Tuning a minibinder against an ascorbate-specific EIIA protein

How does a small protein cover a greasy surface that is interrupted by polar and charged groups? Nonpolar side chains gain from being shielded from water, but a polar group that gets buried with them needs a new partner. This is the problem posed by a site of helices and loops on the ascorbate-specific PTS system EIIA component from Facklamia hominis. The structures and effects described here all come from computational prediction, judged at the binding interface, and none is measured.

Target sequence: MSSFPIKIRFEDSSTNWQTAIRTASQSLLDENLITENYVDKMIQNVKDLGEYILLAPKIAMPHARPEDGSNTTAISFLKLKQAVPFDSGRLVSLFIVLATKNSEDHLELLAKVAQLIDSSEKIDQLIASKTPKDFLSLCQLFLQEEE

Starting binder sequence: MRVVWEAVEVVRRGDGIRAERVPPDEARALAEEAREAAERDPNYEVVWEFGEFGIAFMKRRDDPDPNHFLILFFLPVWEDEEEEQ

The two are predicted to dock like this:
């Protein structure tokens, strides 16, 4: 499977879940891979439709449509040492922002996310990692991709 | 503009993984059946269910590889009513 841009950011904490989504998106914004509208829309989607992005314990996967401002296919991780609550009280330590160029790439990214979160052990290992390099090594292990 | 919910089924078997869109009603029925089966059969496992939107399954008795999984994503799709792209 061909690689695509992966961004990884560690922070100790976030003021709230909205700020966490913006922080998780910053590397993609800095490289013009997504627009500010894309970030605004991801946040608005949660406000409009509820916490549908909470896919597994401690995990949120913000995303919006390519038409909302995604110029590429990429994934950006934000890992928080201190979890941030959503309005329901559910705590999130790992934000997985998906940017997709088209619907085929969307399915490919979902397949990769599934491989990272298909057990609580994998989730716990990702969250417990100490550095972005270690985090990336775990992702590569769980995806079982050849280099 | 309107919101339509779709489901994406992700299946891993052997060394292959497939992701495809499935009708949301069929996906919800499958998720409900899997939850009920896991309650009654210790060899079936629903790894987690978080709200109504994320579910992973492992079917150990009928599956020779413990790394096999089925995950269902339920995701919104906003449809523009424009005729051409």
């Amino acid at each position: 499977m061909s690689s695509f841009p992966i961004k990884i950011r560690f922070e100790d904490s976030s003021t709230n879940w909205q700020t966490a989504i913006r922080t998780a998106s910053q590397s993609l914004l800095d490289e013009n891979l997504i627009t500010e509208n894309y970030v605004d829309k991801m946040i608005q989607n949660v406000k409009d439709l509820g916490e549908y992005i909470l896919l597994a314990p401690k995990i949120a996967m913000p995303h919006a449509r390519p038409e909302d401002g995604s110029n590429t296919t990429a994934i950006s991780f934000l890992k928080l040492k201190q979890a941030v609550p959503f309005d329901s009280g559910r705590l999130v330590s790992l934000f997985i922002v998906l940017a997709t160029k088209n619907s085929e790439d969307h399915l490919e990214l979902l397949a990769k996310v599934a491989q990272l979160i298909d057990s609580s052990e994998k989730i716990d290992q990702l969250i417990a990692s100490k550095t972005p390099k270690d985090f990336l090594s775990l992702c590569q292990l769980f995806l079982q991709e050849e280099e | 503009m309107r919101v339509v919910w779709e489901a994406v089924e992700v299946v891993r078997r052997g060394d292959g993984i497939r992701a495809e869109r499935v009708p949301p009603d069929e996906a919800r029925a499958l998720a409900e059946e899997a939850r009920e089966a896991a309650e009654r059969d210790p060899n079936y496992e629903v790894v987690w269910e978080f709200g109504e939107f994320g579910i992973a399954f492992m079917k150990r008795r009928d599956d020779p590889d413990p790394n096999h999984f089925l995950i269902l994503f339920f995701l919104p799709v906003w449809e523009d009513e424009e005729e051409e792209q």

The 85-residue binder meets the target mainly through its strands. Each round mutates the working design, the best so far, and is compared with it. Mutations are always in the binder, and target residues are labelled as such.

1. I17V is predicted to leave binding about the same. On strand 2, I17 rests against target A111 and Q115, and valine, one carbon smaller, reaches both as well. The extra carbon appears to add little. The starting sequence remains the working design.

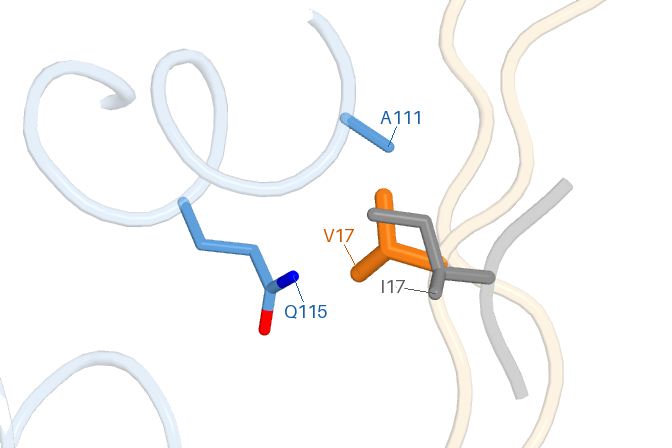
I17V beside target A111 and Q115, with the old side chain in gray, the new one in orange and target residues in blue. Here and below, any dashes link polar atoms that lie close in one sampled model; the text goes by what most predictions agree on, which may be fewer bonds.

2. R21E/W48F/F73W is predicted to diminish binding sharply and is dropped. Beforehand, R21 (strand 2) lies against target L107, W48 (strand 3) against target A56, P57 and I117, and F73 (strand 5) against target L55 and L110. The variant has no reliable pose, so the charge reversal and the two ring swaps cannot be judged separately.

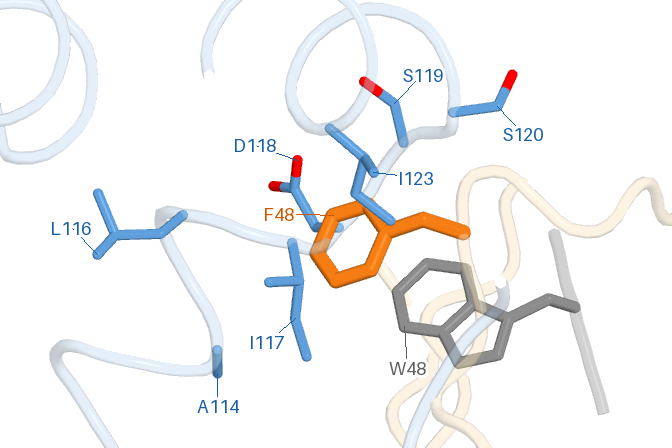
W48F, with the variant laid onto the earlier pose, near target I117, D118, S119 and I123.

3. G54E/I71W/D80T is expected to hurt and is set aside. On strand 5, W71 keeps isoleucine's contacts with target A114 and D118, adds target I117 and hydrogen-bonds to the target A114 backbone. However, E54 (strand 4) finds no steady partner where glycine grazed target L55, and T80 gives up a loop's salt bridge to target R65. The pose shifts, pulling W48 off target I117 and F50 off target A56 and P57. These losses may outweigh the local gain.

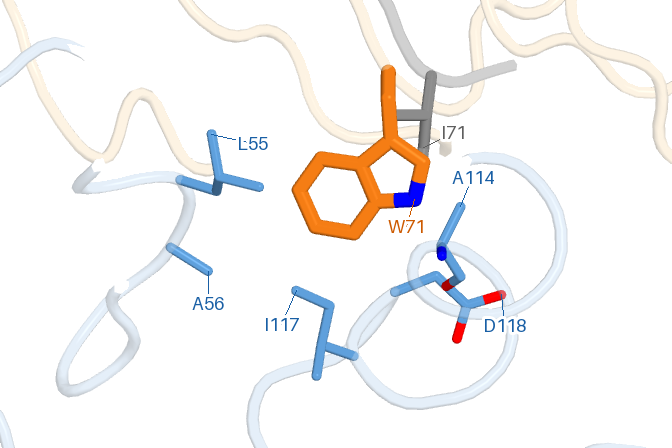
I71W among target L55, A56, A114, I117 and D118.

4. F50M/F73W/L75E is predicted to boost binding and becomes the working design. M50, on strand 3, keeps phenylalanine's contacts with target L54 through P57 and R90. W73 extends beyond target L55 and L110 to M61, A114 and I117, and hydrogen-bonds to the target L55 backbone, which phenylalanine's ring cannot do. Also on strand 5, E75 trades packing on target L110 for hydrogen bonds to target H63 and H106. F53 gains target E51, while the D80 salt bridge disappears. Credit cannot be divided yet, but W73 is evidently tolerated without its round 2 companions.

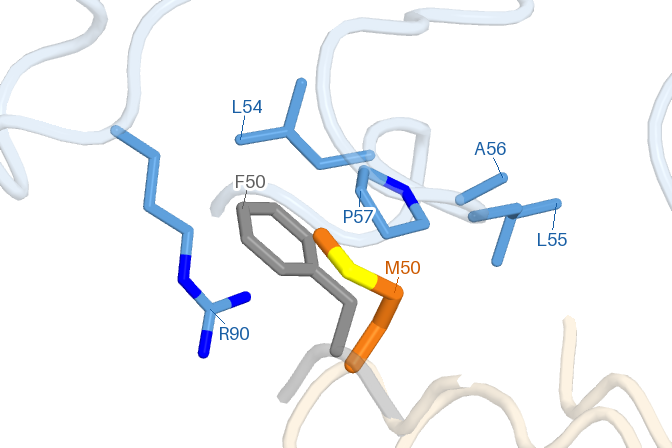
F50M beside target L54, L55, A56, P57 and R90.

5. W5F/E75G/W78Y is expected to hurt badly, and the working design stands. W5 (strand 1) had covered target Y52, W78 (strand 5) had covered target N45, L49 and R65, and E75 had bonded to the target histidines. No trustworthy pose remains. All three side chains shrink, so lost coverage is a plausible cause.

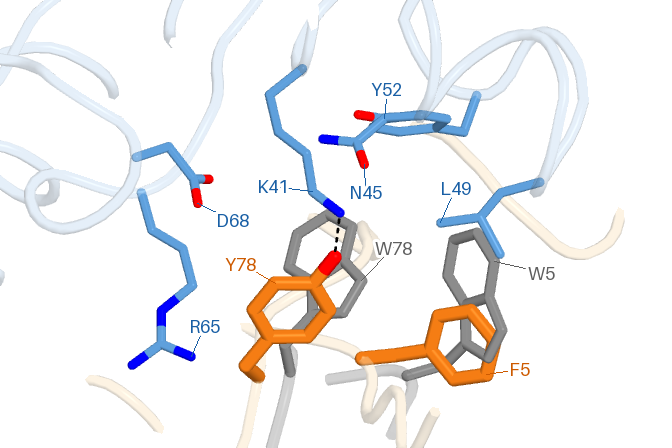
W78Y and W5F near target N45, L49, Y52 and R65.

6. A19I/R21E/F74L brings a large predicted loss of binding and is discarded. On strand 2, A19 had fitted against target L107 and A111, with R21 also on L107, while F74 (strand 5) only brushed target L55. A branched isoleucine might crowd the target helix, but without a dependable pose this is conjecture.

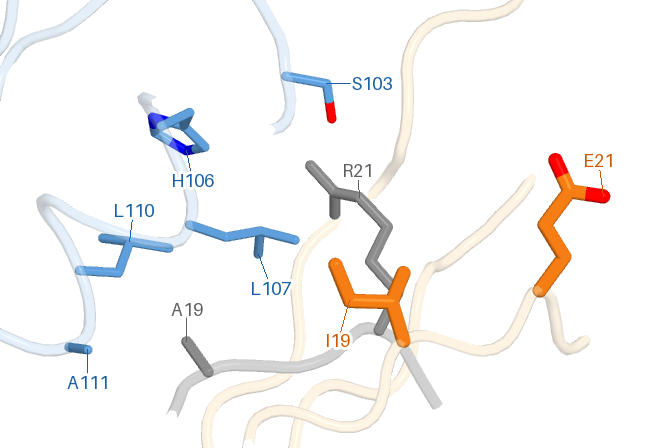
A19I and R21E, with the variant laid onto the earlier pose, near target L107, L110 and A111.

7. R12H/A19E/R21E is predicted to diminish binding severely and is not kept. It replaces the strand 1 arginine that pairs with target E146 and puts two acids where the binder met target L107, an unpromising neighbor for charge. Again the pose is uncertain. R21E is common to three steep drops, which makes it suspect, though it never appears alone.

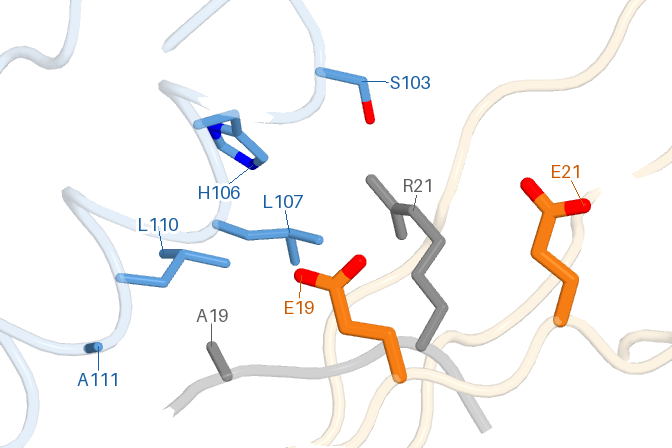
A19E and R21E, with the variant laid onto the earlier pose, near target H106, L107 and A111.

8. M1L is expected to hurt greatly, so methionine stays. M1, in the terminal loop, lies against target R65, and the leucine variant cannot be placed with confidence. That modest contact does not explain so large an effect.

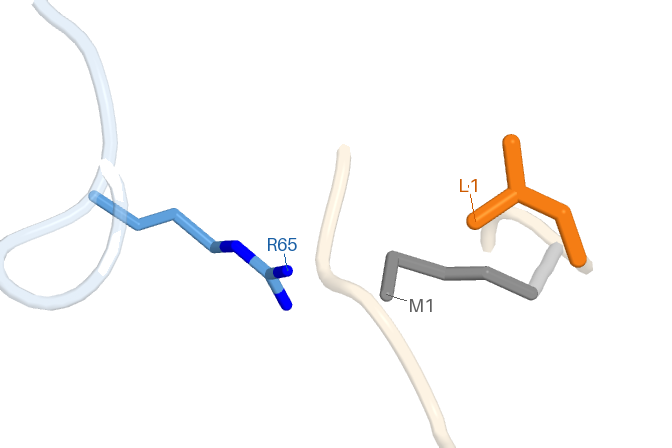
M1L next to target R65.

9. A56F is predicted to diminish binding and is rejected. Neither side chain at this strand 4 position touches the target steadily. Yet A19 loses target A111, M50 loses target L55, and W73 loses its backbone hydrogen bond. The bulky ring probably acts indirectly, by unsettling the residues that do make contact.

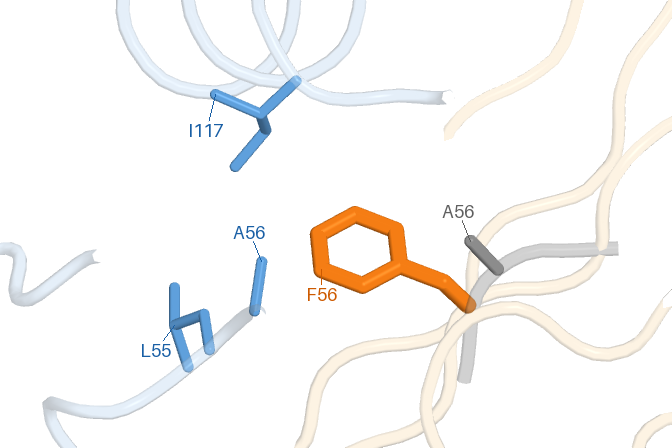
Binder mutation A56F near target L55, A56 and I117.

10. I17V, now in the newer background, is expected to make little difference. Isoleucine here touches target Q115 and E146, whereas valine touches target A111 and Q115. The exchange seems even, and the working design keeps I17.

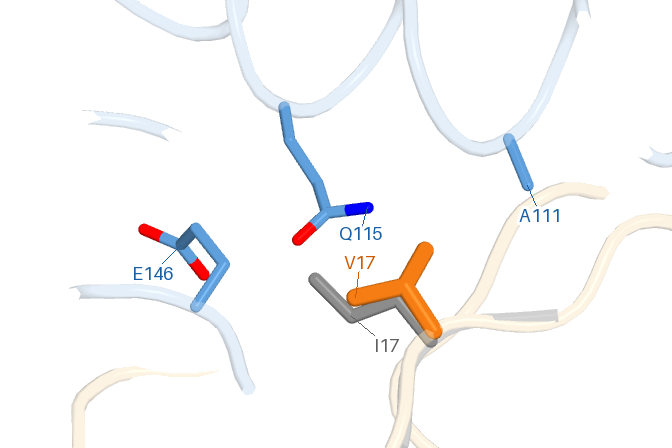
I17V with target A111, Q115 and E146.

11. G54A/M58K/E75L is expected to help and is carried forward. On strand 4, A54 brings a methyl group onto target L55, and K58 just reaches target S119, where methionine had no steady contact. L75 abandons the histidine hydrogen bonds and also settles on target L55. The D80 salt bridge to target R65 returns, while W73 loses target I117. Fuller burial of that leucine may be the benefit, though no mutation is isolated. Position 75 has now featured in predicted gains as both glutamate and leucine.

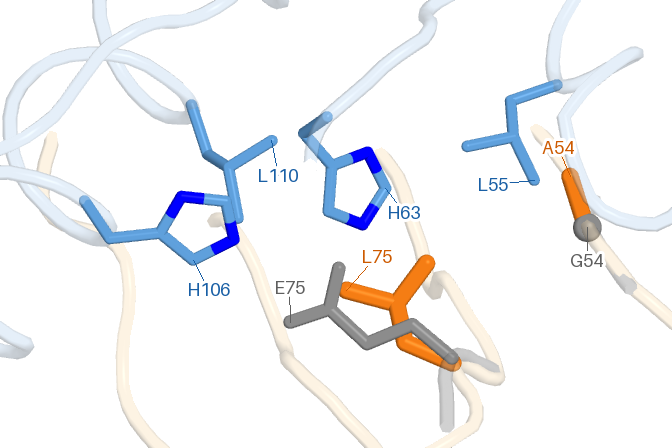
E75L and G54A around target L55, H63, H106 and L110.

12. R12N leaves predicted binding essentially unchanged, and R12 is retained. Asparagine loses the salt bridge to target E146 and makes no steady replacement. This ion pair seems worth little, perhaps because water serves both charges nearly as well.

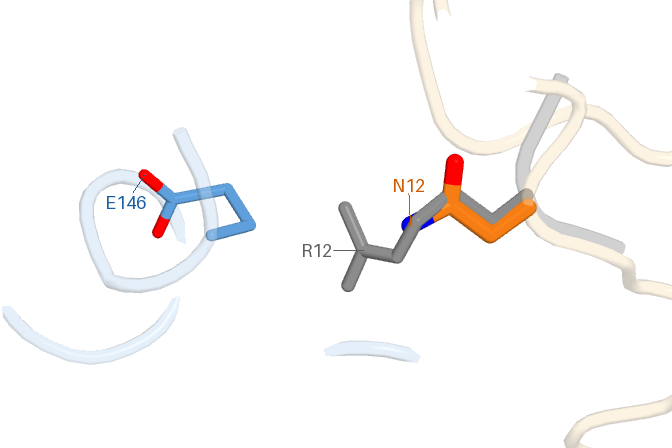
R12N near target E146.

13. W73Y is expected to hurt, so tryptophan stays. Tyrosine still touches target L55 and L110 but loses target M61, A114 and the hydrogen bond to the L55 backbone. Elsewhere, R21 leaves target L107, M50 leaves target L55, and W48 loses a hydrogen bond to the target I117 backbone. W5 gains target L49, and R12 pairs with target D118 while nearing the like-charged target K122. This single change suggests that the indole's breadth and its NH donor suit the spot better than a single ring.

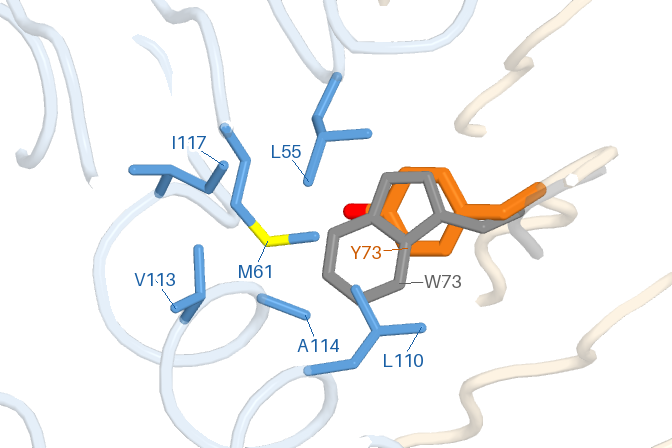
W73Y among target L55, M61, L110, A114 and I117.

14. R12V/M50R/I71M is predicted to diminish binding and goes no further. V12 loses the salt bridge to target E146, and M71 matches isoleucine's contacts. R50 hydrogen-bonds to the target L54 backbone but gives up target L55, A56 and P57, and sits against the like-charged target R90. K58 gains a salt bridge to target D118. Since losing R12 was harmless in round 12, poorer packing and repulsion at position 50 are the likelier cause.

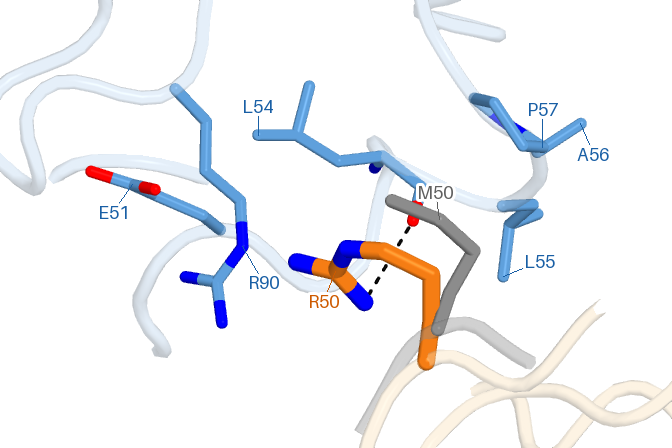
M50R near target L54, L55, A56, P57 and R90.

15. N67P is predicted to boost binding and joins the working design. Neither asparagine nor proline at this loop position has a steady target partner, so contacts do not account for the gain. Proline restricts the backbone and may hold the loop in a favorable shape.

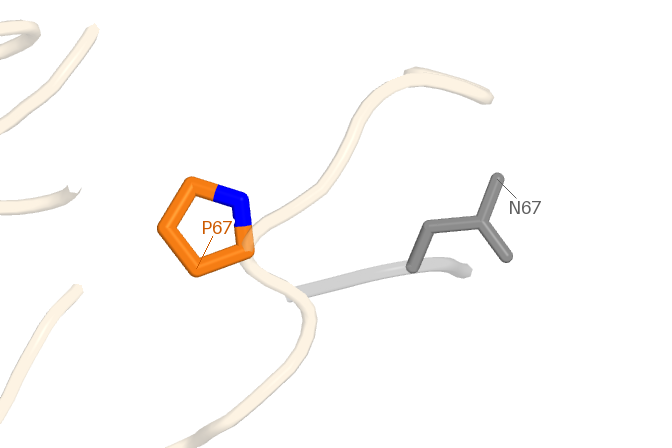
N67P, with the old binder laid onto the new pose and no target residue close enough to draw.

16. E9K/I17V/M50L is expected to hurt and is left behind. Position 9, on strand 1, makes no steady contact with either charge. V17 keeps target Q115 but loses target E146, and the R12 salt bridge goes too. L50 holds target L55, A56 and P57 but misses target L54. I17V and loss of that bridge were each neutral earlier, which points to leucine's shorter reach, although E9K cannot be excluded.

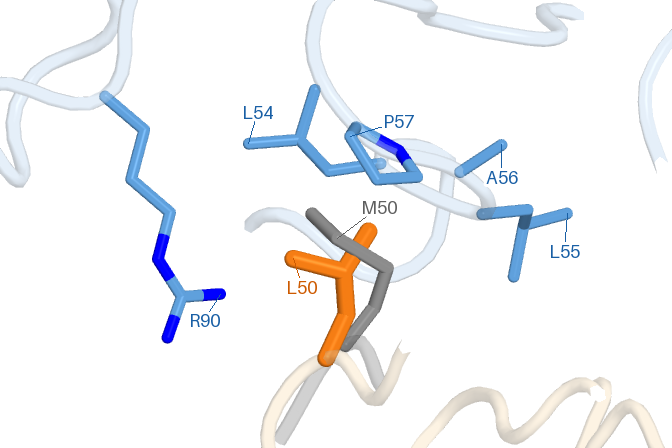
M50L beside target L54, L55, A56, P57 and R90.

17. R18Y/W48M/P76I is predicted to diminish binding steeply and is not adopted. R18 (strand 2) had only skimmed target A111, and P76 (strand 5) had rested on target L49 and Y52. W48 had spanned target L55, A56, P57 and I123 while hydrogen-bonding to the target I117 backbone. The variant has no convincing pose. Losing the indole or the rigid proline could each be responsible.

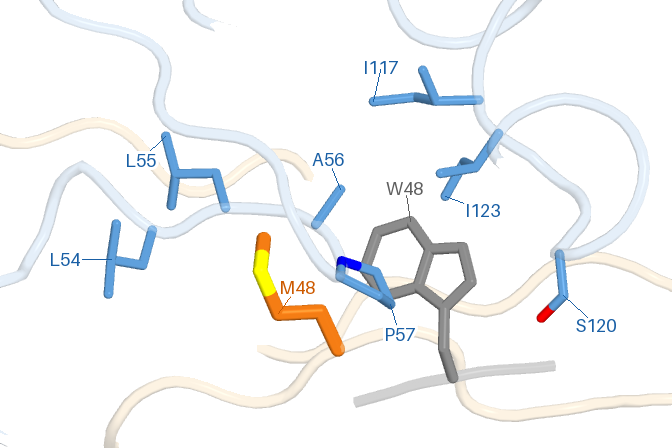
W48M, with the variant laid onto the earlier pose, near target L55, A56, P57, I117 and I123.

The best design overall comes from round 15. It differs from the start by F50M/G54A/M58K/N67P/F73W, with position 75 back at leucine. It is predicted to bind far better than the starting design, and its modelled interface is confident.

Final binder sequence: MRVVWEAVEVVRRGDGIRAERVPPDEARALAEEAREAAERDPNYEVVWEMGEFAIAFKKRRDDPDPPHFLILWFLPVWEDEEEEQ

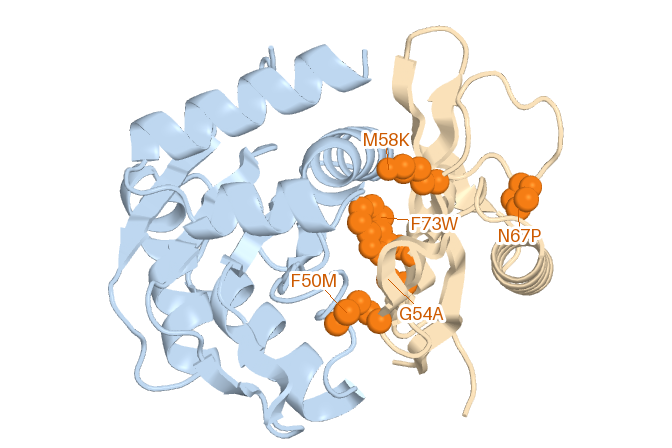
The final complex, with the target in pale blue, the binder in pale orange and side chains that differ from the start as orange spheres.

Above all, the predictions favor enclosing target L55 and its loop, which binder W48, M50, A54, W73 and L75 do together. Position 73 has the clearest preference: a tryptophan that combines broad packing with a backbone hydrogen bond. W48 works similarly, although it was only replaced alongside other mutations. The favored designs have a long, flexible, uncharged side chain at 50, a small one at 54, and leucine or a hydrogen-bonding glutamate at 75.

Around this center, binder V3, W5, F53, P76 and W78 cover target L49 and Y52, while V8, V10, A19, R21 and I71 line the target helix from L107 to D118. Away from direct contact, the predictions favor proline at binder position 67 and alanine at 56. They are largely indifferent to valine at 17 and to the R12 salt bridge.

They disfavor a single ring at 73, a bulky ring at 56 and, for unclear reasons, leucine at 1. Less certainly, because the mutations came in groups, they argue against acids facing target L107, a positive charge beside target R90, and shrinking the tryptophans that cover the target's nonpolar surface.